Side-chain replacements in a nanobody against a DUF4878 protein

The target was a DUF4878 domain-containing protein from Colwelliaceae: MMIPLVRNMGLLLILSMLYLTTSCTEEVSGASEAEVTIAFFDAIYNQKNINTALSLSSVSFKKDIIKYKTLNNFARRGLNLSFDSVTIDTQRLATTVIDAANIQVTMTVLLTGKRNERIYKEVRKIQLVKKENTWLVNKLLKI

The starting nanobody, numbered sequentially along its chain, was: EVQLVESGGGLVQAGGSLRLSCVASGITLSTYGVAWYRQPPGNERDWVATIYTRLAEYADSVKGRFTVSRDNAKNTLYLQMNSLEPEDTATYYCWDQRSGIWGQGTLVTVSS

The predicted pose of the binder on its target:
């Protein structure tokens, strides 16, 4: 009688602790591919913070970004876009499931921004990968 | 009329805490990025923190001390600032990424 009650009480406590840990983990690891894409370009053009952009990138893509040495060089030469600030819209183009732990998504990104007092709209395509329930920007794709 | 209005600024001693609010009217704050920026006296405007739907990002200088949050029912963005330093002295602005609209700012002064 005590063992079943203690087991049920222990299960409830484990579920309660699982809720707390799952809630924290899901909030960090539950960001959508659209949200990660928006945050990546926001970091480059609005926040002007390379560390945030790197934190949203896969290991291989971090290496590509770092080769440009500065955020401005990456924006101008890597993305071939120079803006004072941008608004960002996304659309999922394709999903590829390699296996349960490896999913890839292609996103079309519309950047609306100002340069020299004029408004420009530019389109880029990117690939994201999902690793350990976390979306990361993996590479730039050709338009 | 579309407005973002910051409040909660003031004078605080180093080590203290302060909570800023940004109330939106005429628009709904974007789920795609609502941010705090700050402009120290005589300096350029710097990014502080941004909150999306499930993601929050912080400038390195405030990470661990500041927390950004939002209350969608009140259409309000918050910045909780703890362990304040004199270097945090600035006019703080909220910004909605989707609309591109800035608030008018609220001054925070941190005395040593």
């Amino acid at each position: 009688m005590m063992i079943p009650l203690v087991r049920n009480m222990g299960l409830l406590l484990i579920l309660s602790m699982l809720y707390l840990t799952t809630s924290c983990t899901e909030e960090v690891s539950g960001a959508s591919e659209a949200e990660v894409t928006i945050a990546f370009f926001d970091a480059i053009y609005n926040q002007k913070n390379i560390n945030t952009a790197l934190s949203l990138s896969s290991v291989s893509f971090k290496k590509d970004i770092i080769k440009y040495k500065t955020l401005n060089n990456f924006a101008r030469r890597g993305l071939n876009l120079s803006f004072d600030s941008v608004t960002i819209d996304t659309q999922r183009l394709a999903t590829t499931v390699i296996d349960a732990a490896n999913i890839q998504v292609t996103m079309t990104v519309l950047l609306t921004g100002k340069r020299n007092e004029r408004i420009y709209k530019e389109v880029r395509k990117i690939q994201l990968v999902k690793k350990e329930n976390t979306w990361l920007v993996n590479k730039l794709l050709k338009i | 009329e579309v407005q973002l209005v910051e409040s909660g600024g003031g004078l605080v001693q180093a080590g203290g805490s302060l909570r800023l609010s940004c109330v939106a009217s005429g628009i709904t704050l974007s789920t795609y990025g609502v941010a705090w920026y700050r402009q120290p006296p005589g300096n350029e405007r710097d990014w502080v923190a941004t909150i999306y739907t499930r993601l929050a990002e912080y400038a390195d200088s405030v990470k661990g001390r500041f927390t950004v949050s939002r209350d969608n029912a009140k259409n309000t963005l918050y910045l909780q600032m703890n362990s304040l330093e004199p270097e945090d002295t600035a006019t703080y602005y909220c910004w909605d990424q989707r609309s591109g609209i800035w608030g008018q700012g609220t001054l925070v002064t941190v005395s040593s």

All structures and binding changes were computed predictions, not measurements.

The first mutant put proline in place of Arg54 and valine in place of Leu55, in CDR2. Both original residues hydrogen-bonded through their backbones to target Glu35, and Arg54 touched target Gly30. For predicted binding, the pair was highly detrimental. No reliable pose emerged, perhaps because proline lacks a backbone amide hydrogen to donate.

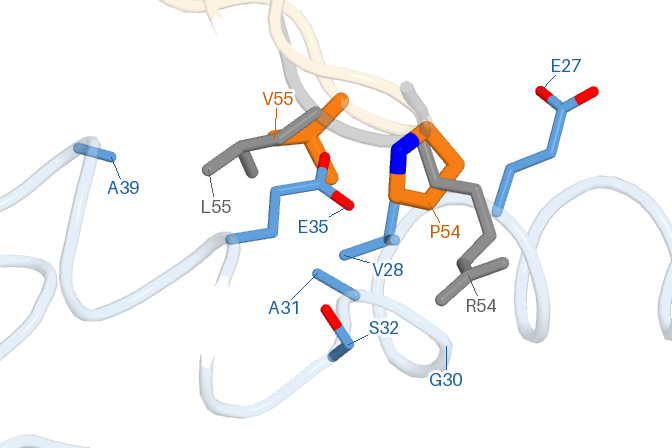
Pro54 and Val55 overlaid on the earlier pose near target Gly30 and Glu35, with old side chains gray, new ones orange and target residues blue. Dashes in these pictures mark polar contacts in a single prediction; the text counts only contacts that most of the models share.

Next came lysine in place of Leu55, which lay against target Glu35, and arginine in place of CDR2's Tyr58, which had no steady contact. With these replacements, predicted binding fell sharply. The complex was uncertain, but adding positive charge near an acidic residue was apparently not enough.

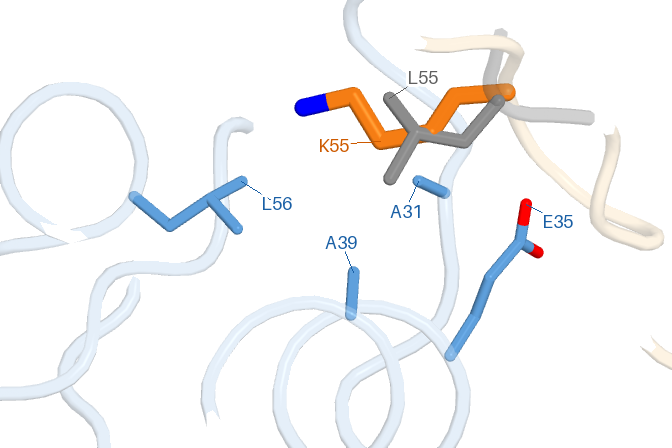
Lys55 overlaid on the earlier pose near target Glu35 and Ala39.

Phenylalanine in place of Leu55, beside target Glu35, was paired with glycine in place of Arg98, which formed a salt bridge from CDR3 to target Asp89. Predicted affinity worsened greatly. No dependable pose showed whether the bulkier ring or the missing charge mattered more.

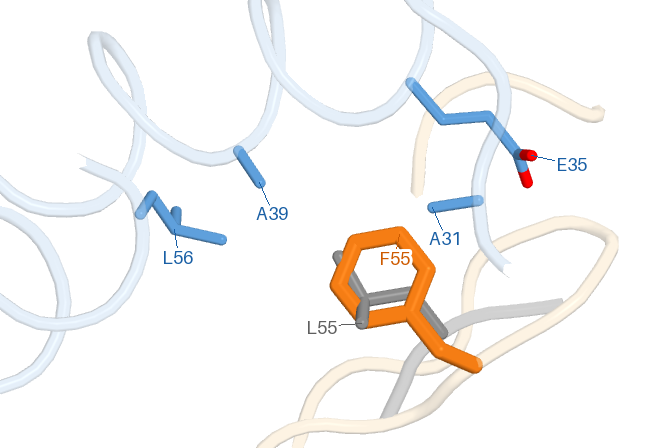
Phenylalanine in place of Leu55, near target Glu35 and Ala39.

Another mutant had leucine in place of CDR1's Tyr32, which rested on target Ile38, and isoleucine in place of CDR2's Ala56, which made no steady contact. The nanobody was now predicted to bind tighter, and this became the working design. Leu32 only grazed target Ile38 and Ile56 found no lasting partner, so the contacts did not explain the gain.

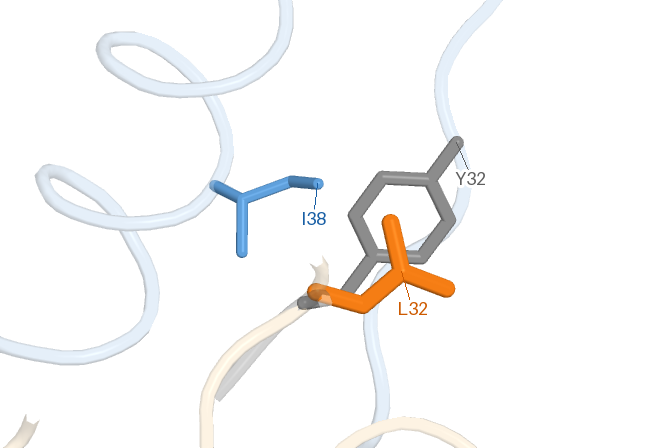
Leucine in place of Tyr32, beside target Ile38.

In CDR2, leucine went in place of Thr50, which hydrogen-bonded to target Gln47, and asparagine in place of Glu57, which touched target Thr52. Against the working design, modelled binding was far inferior. The pose was unresolved; losing the threonine hydroxyl may have contributed.

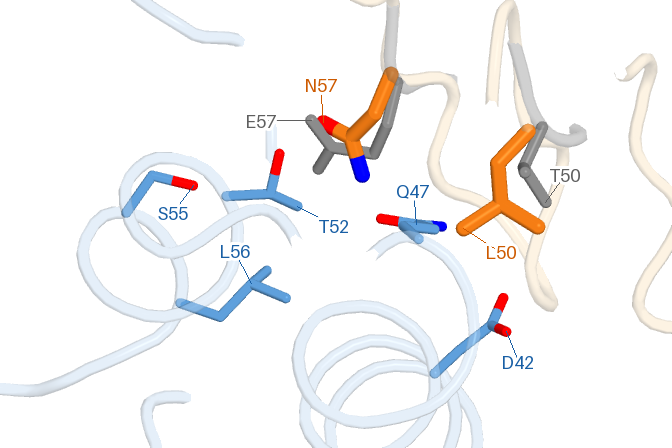
Leu50 and Asn57 overlaid on the earlier pose near target Gln47 and Thr52.

Tryptophan in place of Tyr52 came with methionine in place of Arg54. Tyr52, in CDR2, lay against Glu35, Ile38 and Ala39 of a target helix and hydrogen-bonded to target Asp42 and Gln47, while Arg54 bonded to target Gly30 and Glu35. The pair produced a large loss in predicted binding, with no trustworthy pose. Tryptophan's larger ring may not have fitted the space.

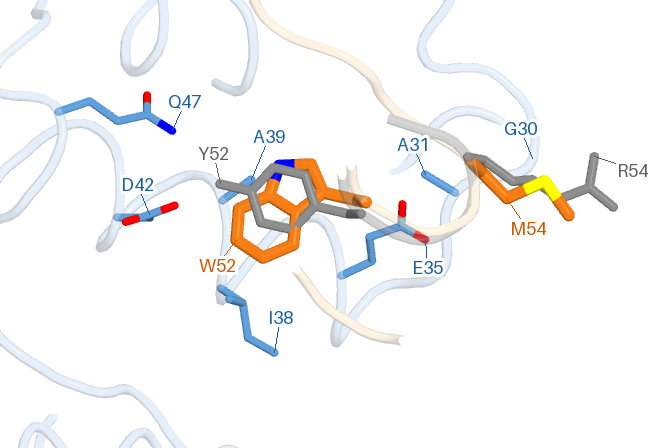
Trp52 and Met54 overlaid on the earlier pose near target Gly30, Glu35 and Asp42.

The next mutant put serine in place of Leu32, which brushed target Ile38, and lysine in place of Tyr52, on the same target helix. The combination was predicted to be strongly detrimental. Its placement was uncertain, but both replacements plausibly removed nonpolar cover from that isoleucine.

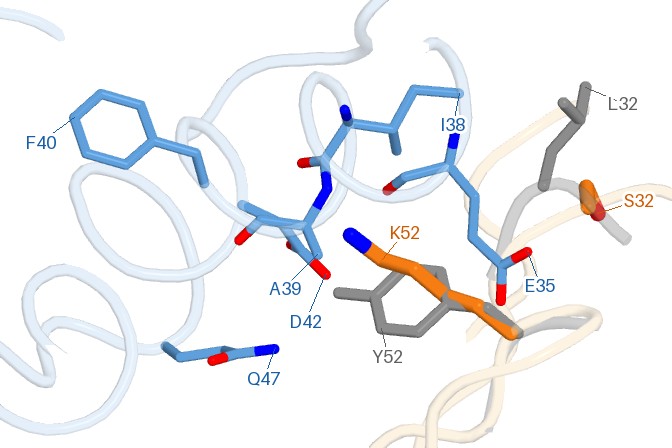
Ser32 and Lys52 overlaid on the earlier pose near target Ile38 and Asp42.

Glutamate in place of Tyr52, the partner of target Asp42 and Gln47, was then tried alone. Computed binding dropped steeply, and no convincing complex formed. The replacement removed the ring and probably brought an unwelcome negative charge between target Glu35 and Asp42.

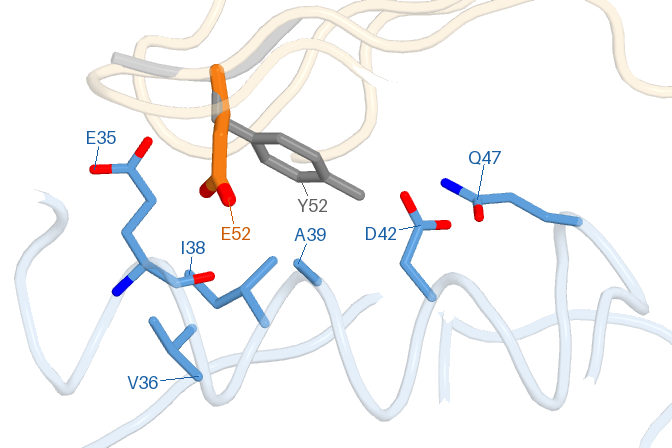
Glu52 overlaid on the earlier pose near target Glu35, Asp42 and Gln47.

Serine in place of Thr50, which bonded to target Gln47, accompanied glutamate in place of CDR2's Thr53, whose backbone bonded to target Glu35. Expected affinity worsened greatly, leaving no reliable pose. Serine kept a hydroxyl, so repulsion between the new glutamate and target Glu35 seemed the likelier cause.

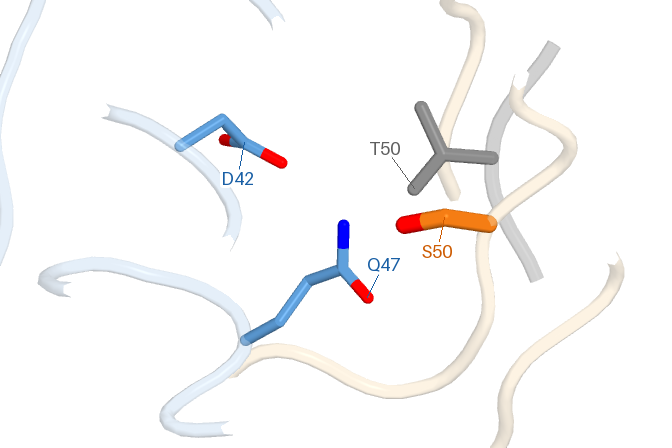
Serine in place of Thr50, near target Asp42 and Gln47.

Histidine went in place of Tyr52, against the target helix, and glutamate in place of CDR3's Gly100, which skimmed target Thr87. Afterward, the nanobody was predicted to bind far more loosely. Its position was unsettled, though histidine may have been too short to reach the tyrosine's hydrogen-bond partners.

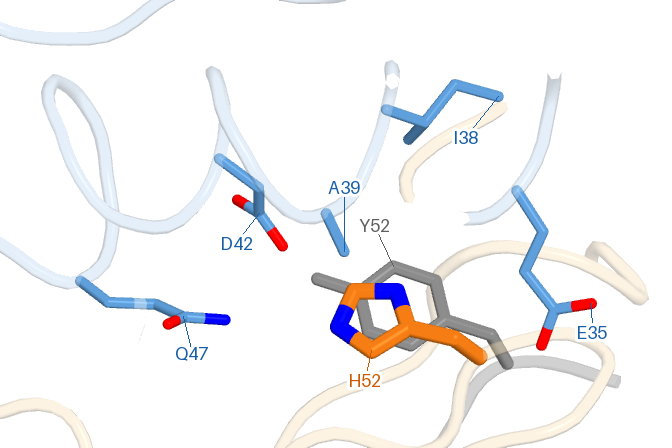
His52 overlaid on the earlier pose near target Asp42 and Gln47.

Phenylalanine in place of Leu55, beside target Glu35, returned with lysine in place of Arg98, which by now had no steady contact. Predicted binding was far inferior to the working design's. Phe55 lay against target Glu35 and Ala39 but lacked leucine's backbone hydrogen bond, and Lys98 stayed unengaged. Binder Thr53 gained a hydrogen bond to target Glu35, while binder Tyr52 lost its packing against target Ile38. The bulky ring may have shifted CDR2.

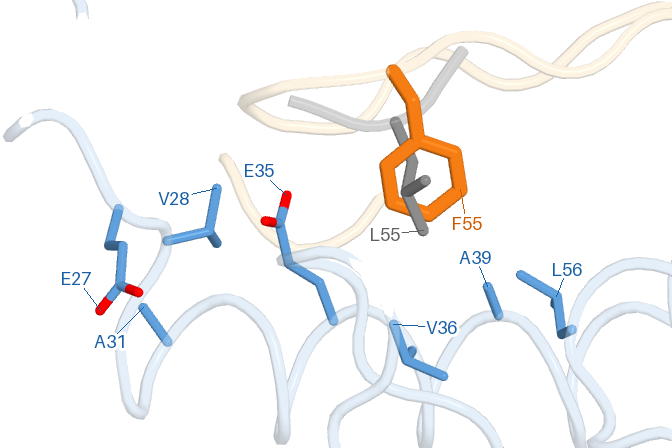
Phenylalanine in place of Leu55, near target Val28, Glu35 and Ala39.

Lysine in place of the unengaged Arg98 was also combined with leucine in place of Tyr52, on the target helix. This produced a large loss in modelled binding and no credible pose. Leucine offered nonpolar surface but presumably could not make up for the bonds to target Asp42 and Gln47.

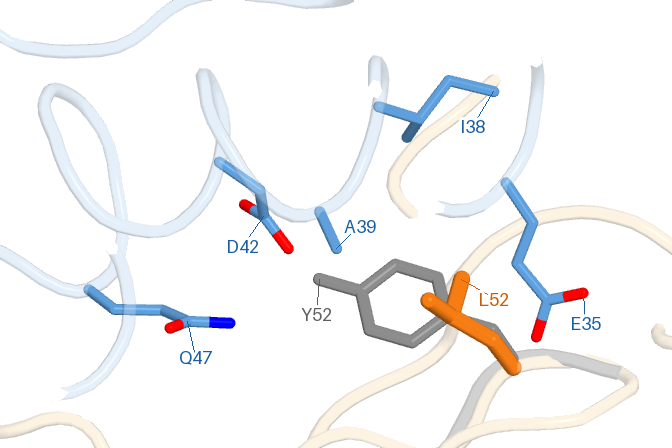
Leu52 overlaid on the earlier pose near target Ile38, Asp42 and Gln47.

Alanine in place of CDR1's Val34, which had no steady target contact, came with serine in place of Thr50, the partner of target Gln47. For predicted binding the pair was beneficial, and both entered the working design. Ser50 kept the hydrogen bond and Ala34 remained unengaged, so the contacts left the gain unexplained. Serine's success here cast further suspicion on the earlier Glu53.

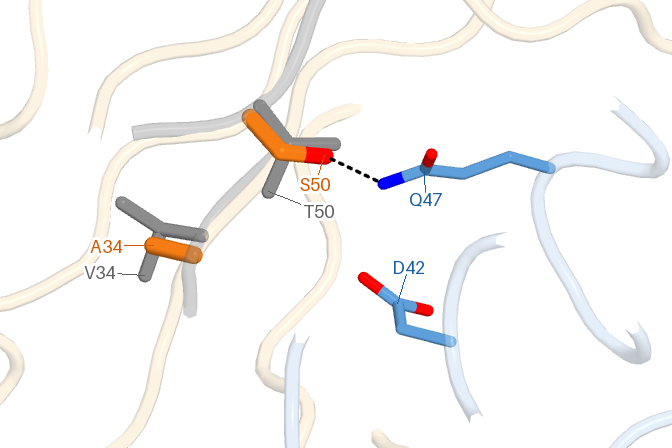
Serine in place of Thr50 and alanine in place of Val34, with target Asp42 and Gln47.

Phenylalanine went in place of Tyr52, on the target helix, and leucine in place of CDR3's Gln97, which touched target Ile88 and hydrogen-bonded to its backbone. With both present, predicted binding fell sharply, and the pose was unreliable. Each replacement removed a hydrogen-bonding group, so either could have been responsible.

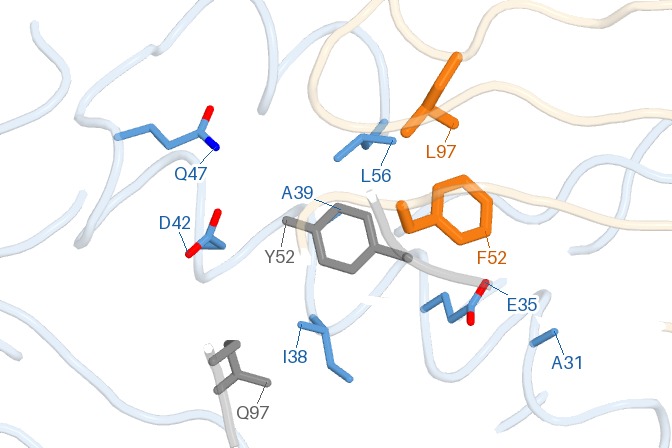
Phenylalanine in place of Tyr52 and leucine in place of Gln97, with target Ile38, Asp42 and Gln47.

Methionine in place of Tyr52, the partner of target Asp42 and Gln47, was joined by tyrosine in place of CDR3's Trp95, which leaned on target Asn46. Computed affinity worsened greatly, with no clear placement. Flexible methionine probably mimicked tyrosine poorly, although the smaller ring at position 95 may also have mattered.

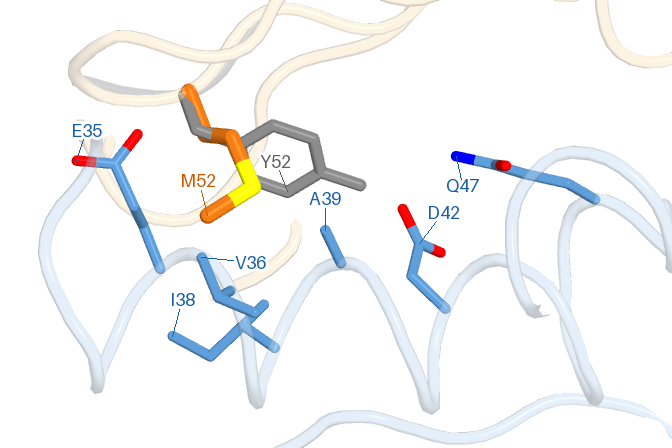
Met52 overlaid on the earlier pose near target Ile38, Asp42 and Gln47.

Leucine in place of Glu57, which rested against target Thr52, was tried alone. The nanobody was predicted to bind tighter, and the replacement was kept. Leu57 held the same contact, while binder Leu32, Leu55 and Gln97 gained packing against target Ile38, Val28 and Thr87, respectively. A nonpolar side chain likely suited the threonine's methyl group better than a charged one, letting the surfaces settle together.

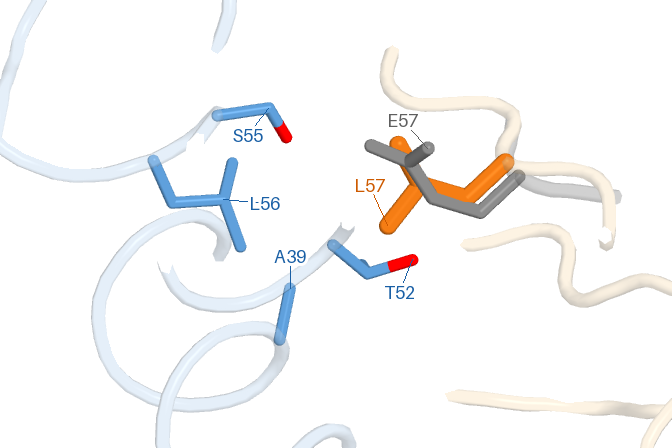
Leucine in place of Glu57, near target Thr52, Ser55 and Leu56.

The best design carried Leu32, Ala34, Ser50, Ile56 and Leu57. It had a confidently modelled interface and was predicted to bind far better than the start: EVQLVESGGGLVQAGGSLRLSCVASGITLSTLGAAWYRQPPGNERDWVASIYTRLILYADSVKGRFTVSRDNAKNTLYLQMNSLEPEDTATYYCWDQRSGIWGQGTLVTVSS

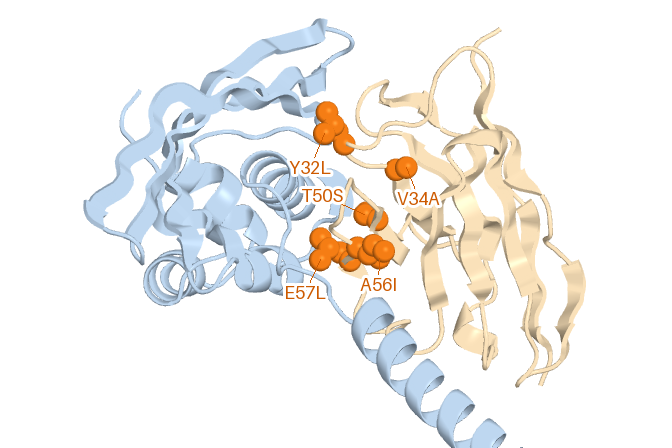
The final complex, with the target pale blue, the binder pale orange and side chains that differ from the start as orange spheres.

The predictions favored a binder with CDR2 seated on the target's helical surface. Position 52 called for tyrosine, its ring against target Ile38 and Ala39 and its hydroxyl suited to target Asp42 and Gln47. Every mutant lacking it fared far worse, though only glutamate was tested alone. Also favored were a small hydroxyl side chain at binder position 50, a backbone at 53 to 55 able to bond to target Glu35, and leucines at 55 and 57. Leu32, Ala34, Ser50 and Ile56 arrived in pairs, so none earned individual credit.

Around this core, the binder's framework residues Tyr37, Trp47 and Asp60 met target Asn46, Gln47, Asn49 and Asn51. In CDR3, aromatic Trp95 covered target Asn46 and polar Gln97 bonded to the backbone of target Ile88. Mostly on the evidence of paired replacements, the predictions argued against acidic side chains near target Glu35 and Asp42, proline at binder position 54, an aromatic or charged residue at 55, and removing the hydrogen-bonding groups at 50, 52 or 97.